# Nanobody design against ribosomal protein L33

The target is 50S ribosomal protein L33 from Deinococcus.

Target sequence: MSYVVMVTRSTEDPKTPLHRFRLTDAEGQPAVFSEMAEAERMRAQHLSTFPSDQAEVVPADQADHGQP

Starting nanobody, numbered sequentially along the chain: QVQLQESGGGLVMTGGSLRLSCAVSGRIDIVNAVAWFRQAPGKEREFVSGMFLATGRTYSADSVKDRFTISRDKTKNTVYLQMNSLKPEDTAVYYCAAALMGQPLNLAKPEDYRYWGQGTQVTVSS

A model of the two together, with the target as the first chain:
């Protein structure tokens, strides 16, 4: 099972893709993790940089992309 | 949280060169990419050249890739656009922009950039 980190950035307009998105790599591409522990480490690293964001690890087949 | 200040614009003759500077200050640690865009009167803002800060990888628009080079001085937190072989069609206001880490990013999409400078005018005369 693959995992992603879903980020919600409440300071961004909910109608834009910058409000809720999959965590990306260093070149802005969505990241996928083969193990939950890897995803949890990346979630924690993201929150240390952006402490006002919310982030959760979810299975890749349950990820959403934000809704208008 | 991030401020950008462009400088180095001006009037130059066709065939000449200019180097634009973008000084980046504030929470530089949250910035994933810096890019240059330009806007001529009556036209939409268009991508010129951009850089991913973590990897150093760069991309330039086809119209400028043989003439313009983006670079960075990490010690001064400054990104440069070296513009050579300038043409009248390069006349525009040039903006630098910064995109945040973690989010989706297409370097060429202005909508993906959160912070913008005020712009610097480049005028290329015949």
């Amino acid at each position: 099972m693959s995992y992603v980190v879903m980020v919600t950035r409440s300071t961004e307009d909910p109608k834009t893709p910058l409000h809720r998105f999959r965590l990306t790599d260093a070149e802005g591409q969505p990241a996928v993790f083969s193990e939950m522990a890897e995803a949890e480490r990346m979630r924690a690293q993201h929150l240390s940089t952006f402490p006002s964001d919310q982030a959760e690890v979810v299975p890749a087949d349950q990820a959403d992309h934000g809704q208008p | 949280q991030v401020q950008l200040q462009e400088s180095g614009g001006g009037l130059v003759m066709t065939g000449g060169s200019l180097r634009l500077s973008c000084a980046v200050s504030g929470r530089i640690d949250i910035v994933n990419a810096v890019a240059w865009f330009r806007q001529a009167p009556g036209k939409e803002r268009e991508f010129v050249s951009g850089m991913f800060l973590a990897t150093g990888r760069t991309y330039s628009a086809d119209s400028v890739k043989d003439r313009f080079t983006i670079s960075r001085d990490k010690t001064k937190n400054t990104v440069y656009l070296q513009m050579n072989s300038l043409k009248p069609e390069d006349t525009a206001v040039y903006y630098c922009a910064a995109a945040l880490m973690g989010q989706p990013l297409n370097l060429a999409k202005p909508e993906d950039y959160r912070y913008w400078g005020q712009g610097t005018q480049v005028t290329v005369s015949s």

All structures and binding effects described here are computed predictions that only experiments could confirm.

## CDR contacts with the target's Phe50, Glu27 and Pro17

The first candidate combines Ile30Leu in CDR1 with Pro104Lys in CDR3, and predicted affinity falls sharply. In the parent, here the starting nanobody, Ile30 rests against the target's Phe50, and Pro104 against its Phe21 and Thr24. The candidate cannot be placed reliably on the target, so its contacts are unknown. Replacing a rigid proline with a flexible, charged lysine could unsettle the loop, but either substitution may be responsible.

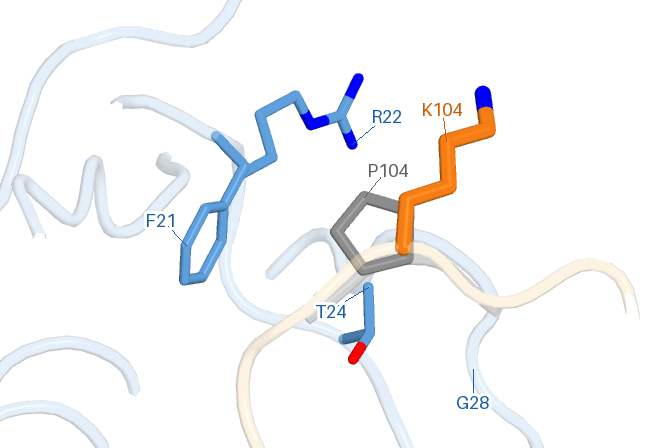
Pro104Lys is overlaid on the parent's pose near target Phe21 and Thr24, with the old side chain gray, the new one orange and target residues blue. The close-ups each come from a single predicted structure, whose polar contacts are dashed; some don't hold up in repeat predictions, and the text doesn't count them.

Ile30Tyr with Phe52Tyr, in CDR2, scores far below the parent in predicted binding. The original side chains lie against the target's Phe50 and Glu27, respectively. Both substitutions add a hydroxyl, and the first also adds considerable bulk. No dependable model of the complex emerges to show which is harder to accommodate.

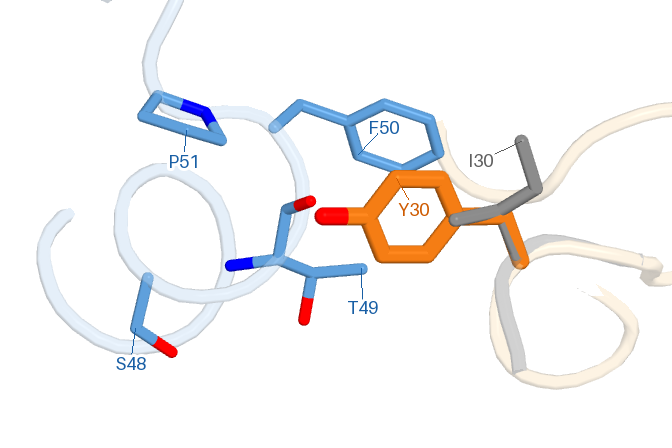
Ile30Tyr is overlaid on the parent's pose near target Thr49 and Phe50.

With Asp112Tyr in CDR3, predicted affinity rises. The aspartate has no lasting contact with the target, whereas the tyrosine lies against its Pro17. Aromatic rings pair well with the nonpolar ring of proline, which probably explains the gain. The binder's Asn32 also picks up a hydrogen bond to the backbone of target Ala26. This candidate becomes the parent.

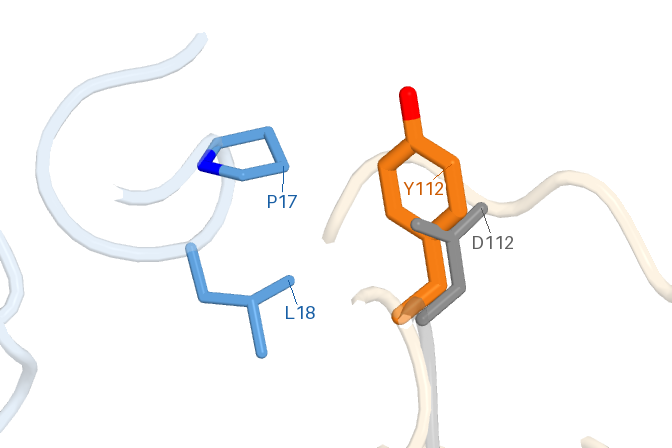
Asp112Tyr is shown with target Pro17 and Leu18.

Thr55Tyr in CDR2 brings a steep fall in predicted affinity. The parent's threonine both touches and hydrogen-bonds to the target's Glu27, and the candidate has no trustworthy pose. Tyrosine keeps a hydroxyl but holds it much farther from the backbone, so it may be too long to make the same bond.

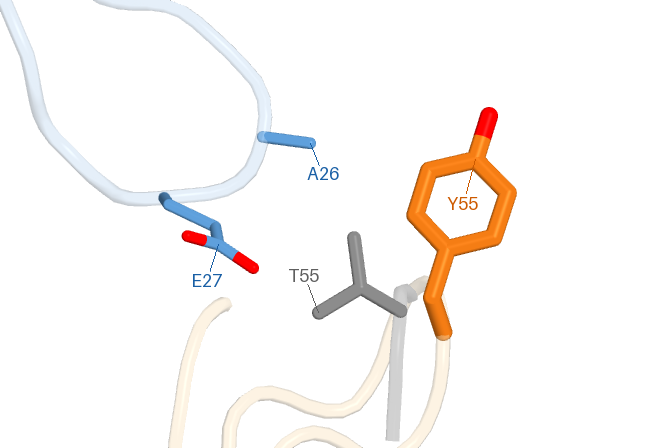
Thr55Tyr is overlaid on the parent's pose beside target Ala26 and Glu27.

Pairing Ile30Leu with Tyr112Ile puts predicted binding far below the parent's. Leu30 still meets the target's Phe50, but Ile112 gives up target Pro17 and only grazes Leu18. A new contact between binder Leu105 and target Gly28 does not compensate. Losing the aromatic ring is a plausible cause, although a cost from Leu30 cannot be excluded.

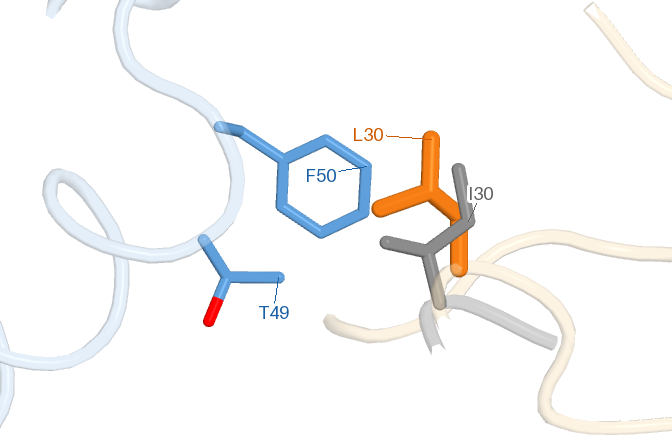
Ile30Leu is shown with target Thr49 and Phe50.

For Phe52Trp with Tyr112Val, predicted affinity again falls a long way. Trp52 stays against the target's Glu27 and adds a hydrogen bond to its backbone, while Val112 leaves target Pro17 and merely brushes Leu18. Binder Thr55 loses its hydrogen bond to Glu27, perhaps displaced by the larger ring, and binder Gln103 loses touch with Leu18. The binder's Leu105 and Arg114 gain contacts with target Gly28 and Leu18, respectively, but these additions appear not to offset the losses.

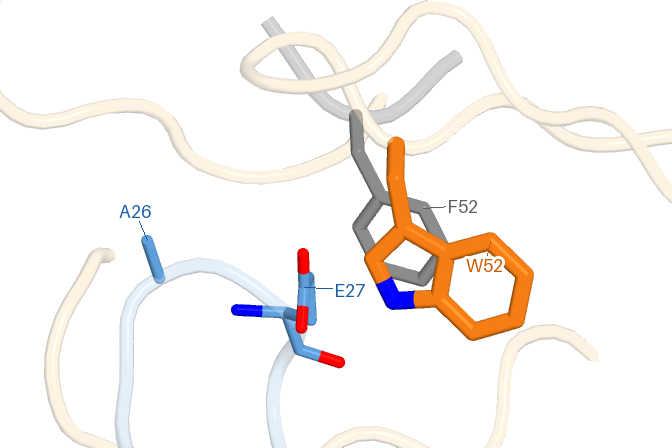
Phe52Trp is shown with target Ala26 and Glu27.

## The target's Thr24–Gly28 loop and the CDR3 residues nearby

Asn32Glu in CDR1, together with Glu111Gln in CDR3, scores far below the parent in predicted affinity. Position 32 trades its hydrogen bond to the backbone of target Ala26 for one to Gly28, and now presses against Ala26 and Glu27. Gln111 touches the target's Pro17 just as the glutamate does. Placing a carboxylate by the target's acidic Asp25 and Glu27 may be unfavorable, though the two substitutions are not tested separately.

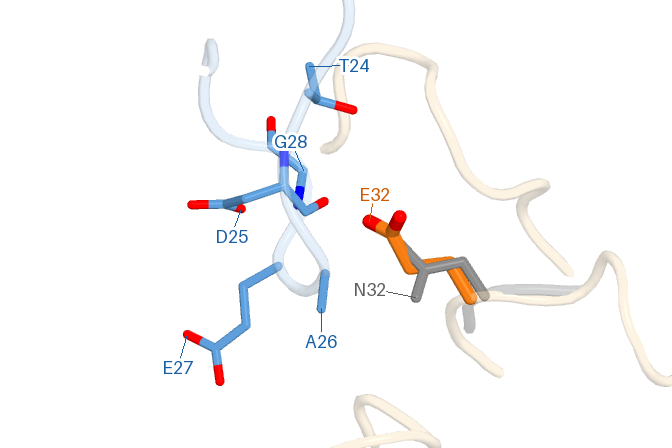
Asn32Glu is shown with the target loop from Thr24 to Gly28.

Predicted affinity falls heavily with Gln103Asp in CDR3. The glutamine lies across the target's Leu18 and Phe21, and its backbone hydrogen-bonds to Thr24. Aspartate keeps the Leu18 and Thr24 contacts and forms a salt bridge with target Arg9, but no longer reaches Phe21. Binder Pro104 gains a contact with Leu18, while binder Met101 loses target Phe50 and binder Leu105 loses its backbone hydrogen bond to target Gly28. A short, charged side chain seems to suit this nonpolar patch poorly and to shift the surrounding loop, even with a salt bridge available.

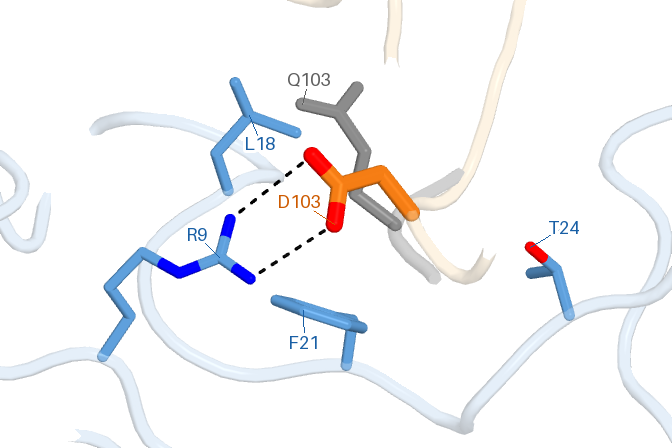
Gln103Asp is shown with target Arg9, Leu18, Phe21 and Thr24.

Asn106Lys in CDR3 leaves predicted affinity essentially unchanged. Neither side chain makes a persistent contact with the target, so the added charge apparently has no partner. The parent stays as it is.

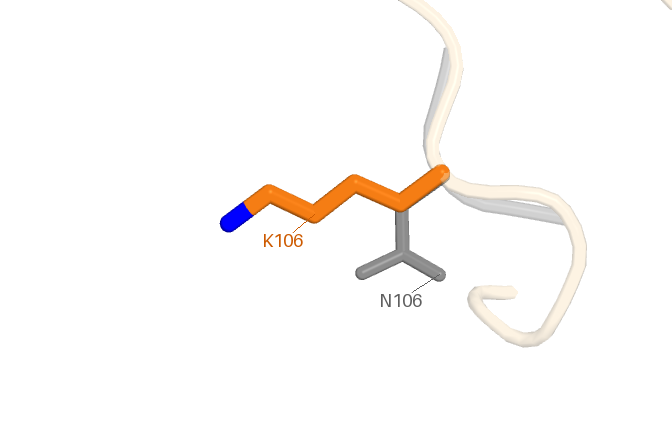
Asn106Lys is shown with no target residue close enough to draw.

The candidate carrying Phe52Glu and Leu105Ser scores far below the parent in predicted binding. Unlike the phenylalanine, Glu52 holds no contact with the target's Glu27, as might be expected of like charges. Ser105 only skims target Gly28, without the backbone hydrogen bond that leucine makes there. Binder Thr55 also loses its hold on Glu27, and binder Asn32 its bond to target Ala26. The grip on this loop loosens at several points, and both substitutions could contribute.

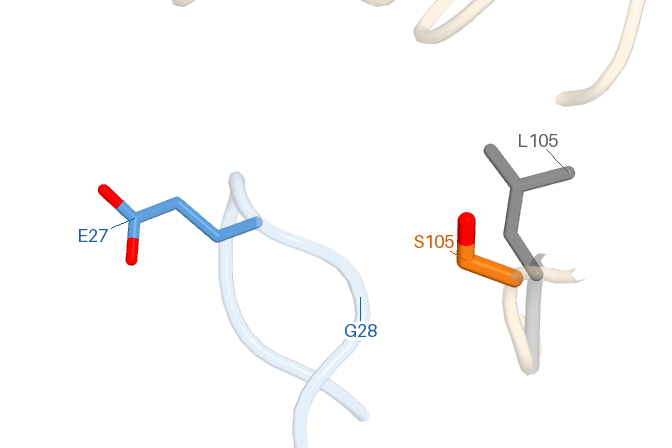
Leu105Ser is shown with target Glu27 and Gly28.

With Lys109Arg in CDR3, predicted affinity holds about level, and the parent is retained. The positive charge is conserved, and neither residue engages the target consistently.

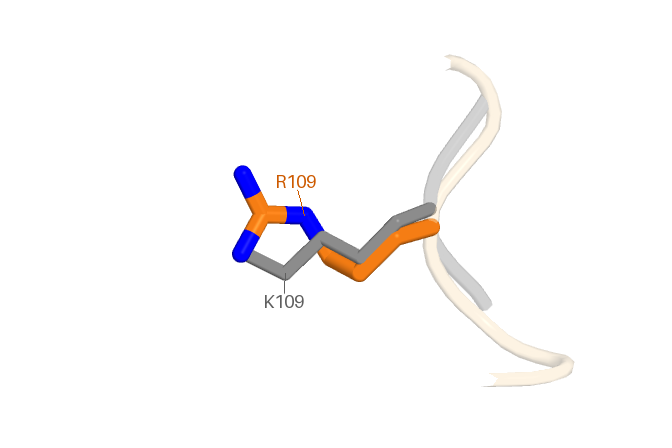
Lys109Arg is shown with no target residue near enough to include.

Combining Gly102Met in CDR3 with Tyr112Leu makes predicted affinity fall drastically. In the parent, Gly102 hydrogen-bonds through its backbone to the target's Thr24, and Tyr112 covers target Pro17. The candidate yields no credible binding geometry. A side chain at 102 might disturb the close backbone approach, but the simultaneous loss of the tyrosine prevents assigning the cost.

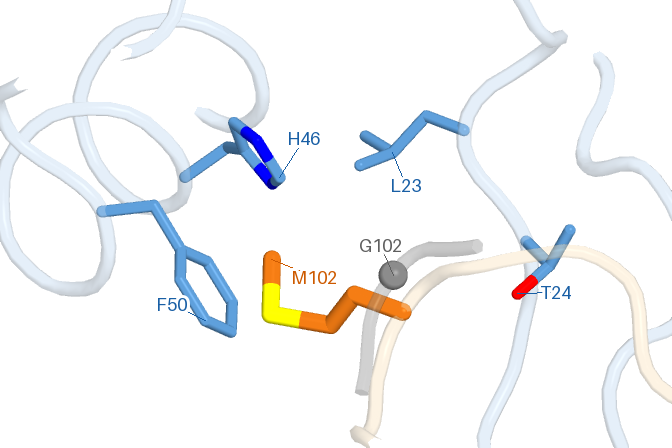
Gly102Met is shown with target Leu23, Thr24, His46 and Phe50.

Leu105Val with Asn106Lys scores above the parent in predicted affinity. Val105 preserves the backbone hydrogen bond to the target's Gly28 and also nestles against that residue, while Lys106 still finds no regular partner. Since Asn106Lys alone makes little difference, the valine probably supplies the gain. Its compact, beta-branched side chain may both fit against the glycine and steady the bonded backbone. Both substitutions pass into the new parent.

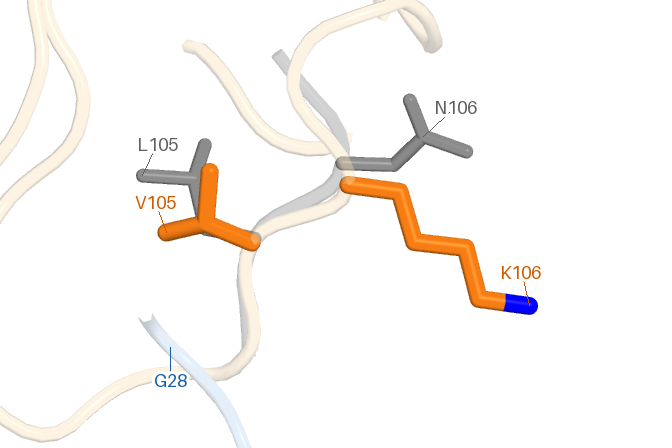
Leu105Val and Asn106Lys are shown with target Gly28.

## CDR3 along the target's Phe50 and Phe21

Predicted affinity falls with Leu100Tyr in CDR3. Tyrosine touches the target's Phe50 as leucine does, but binder Val105 no longer sits against target Gly28, and binder Glu111 loses target Pro17. The larger ring may nudge CDR3 out of position, at a cost to contacts farther along the loop.

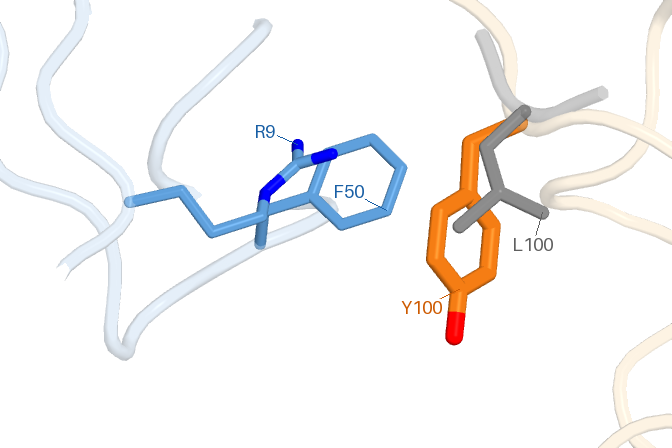
Leu100Tyr is shown with target Arg9 and Phe50.

Pro104Trp with Glu111Met lands far below the parent in predicted binding. Where proline fits against the target's Phe21 and Thr24, tryptophan lies against its Pro30 and Pro68 instead. Met111 maintains the contact with target Pro17, while binder Asn32 loses its bond to target Ala26. The contacts point toward position 104, where a bulky ring is apparently a poor replacement for proline's snug fit, but Met111 may share the cost.

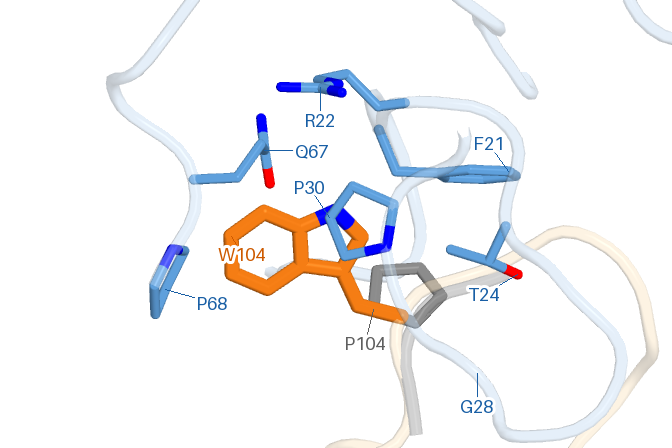
Pro104Trp is shown with target Phe21, Thr24, Pro30 and Pro68.

When Thr55Val is joined by Gly102Tyr, predicted affinity falls. Val55 still touches the target's Glu27 but has no hydroxyl to hydrogen-bond with it. Tyr102 keeps the backbone bonds to target Thr24, spreads over Leu23, Gln45, His46, Thr49 and Phe50, and hydrogen-bonds to Gln45. Binder Val105 loses its close fit against target Gly28. There is evidently room in the model for a side chain at 102, but whether the tyrosine hurts or partly offsets a loss at 55 is unresolved.

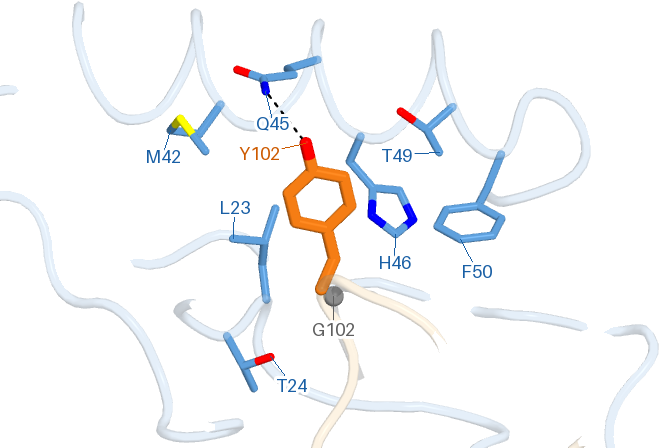
Gly102Tyr is shown with target Leu23, Thr24, Gln45, His46, Thr49 and Phe50.

## The interface as a whole

The best design carries Leu105Val, Asn106Lys and Asp112Tyr. It scores far above the starting nanobody in predicted affinity, and its interface is modelled with confidence.

Final sequence: QVQLQESGGGLVMTGGSLRLSCAVSGRIDIVNAVAWFRQAPGKEREFVSGMFLATGRTYSADSVKDRFTISRDKTKNTVYLQMNSLKPEDTAVYYCAAALMGQPVKLAKPEYYRYWGQGTQVTVSS

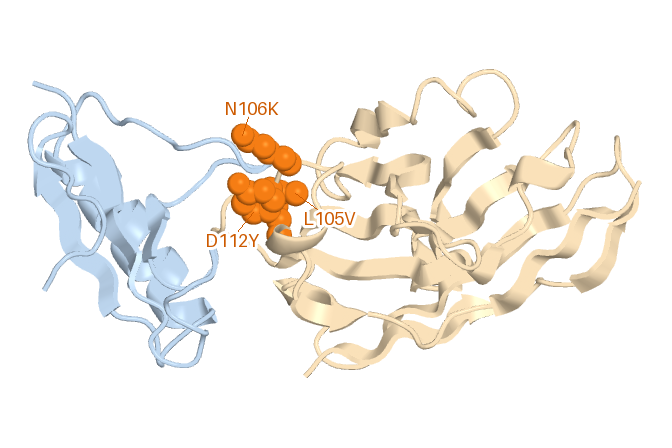
The final complex is shown with the target pale blue, the binder pale orange and the side chains that differ from the start as orange spheres.

The predictions favor a CDR3 whose backbone bonds to the target's Thr24 through binder Gly102 and Gln103, and to its Gly28 through a compact, nonpolar Val105. On the binder, neutral Gln103 and rigid Pro104 suit the target patch of Leu18, Phe21 and Thr24, while nonpolar Ile30, Leu100 and Met101 cover target Phe50. Target Pro17 appears to want an aromatic partner at binder position 112, since every candidate with an aliphatic residue there fares much worse, though each carries a second substitution.

Around target Glu27, the models favor the binder's Phe52 ring, short Thr55 hydroxyl and Arg57 salt bridge, with neutral Asn32 bonding to target Ala26. Binder Arg114 supplies another salt bridge, to target Glu12. Binder positions 106 and 109 tolerate the substitutions tried.

The predictions argue against aspartate at binder position 103 and tyrosine at 55 or 100. Less certainly, because the evidence comes from paired substitutions, they also disfavor acidic residues at 32 or 52 and replacing Pro104. A new contact is worth seeking only if the existing backbone bonds and nonpolar packing survive it.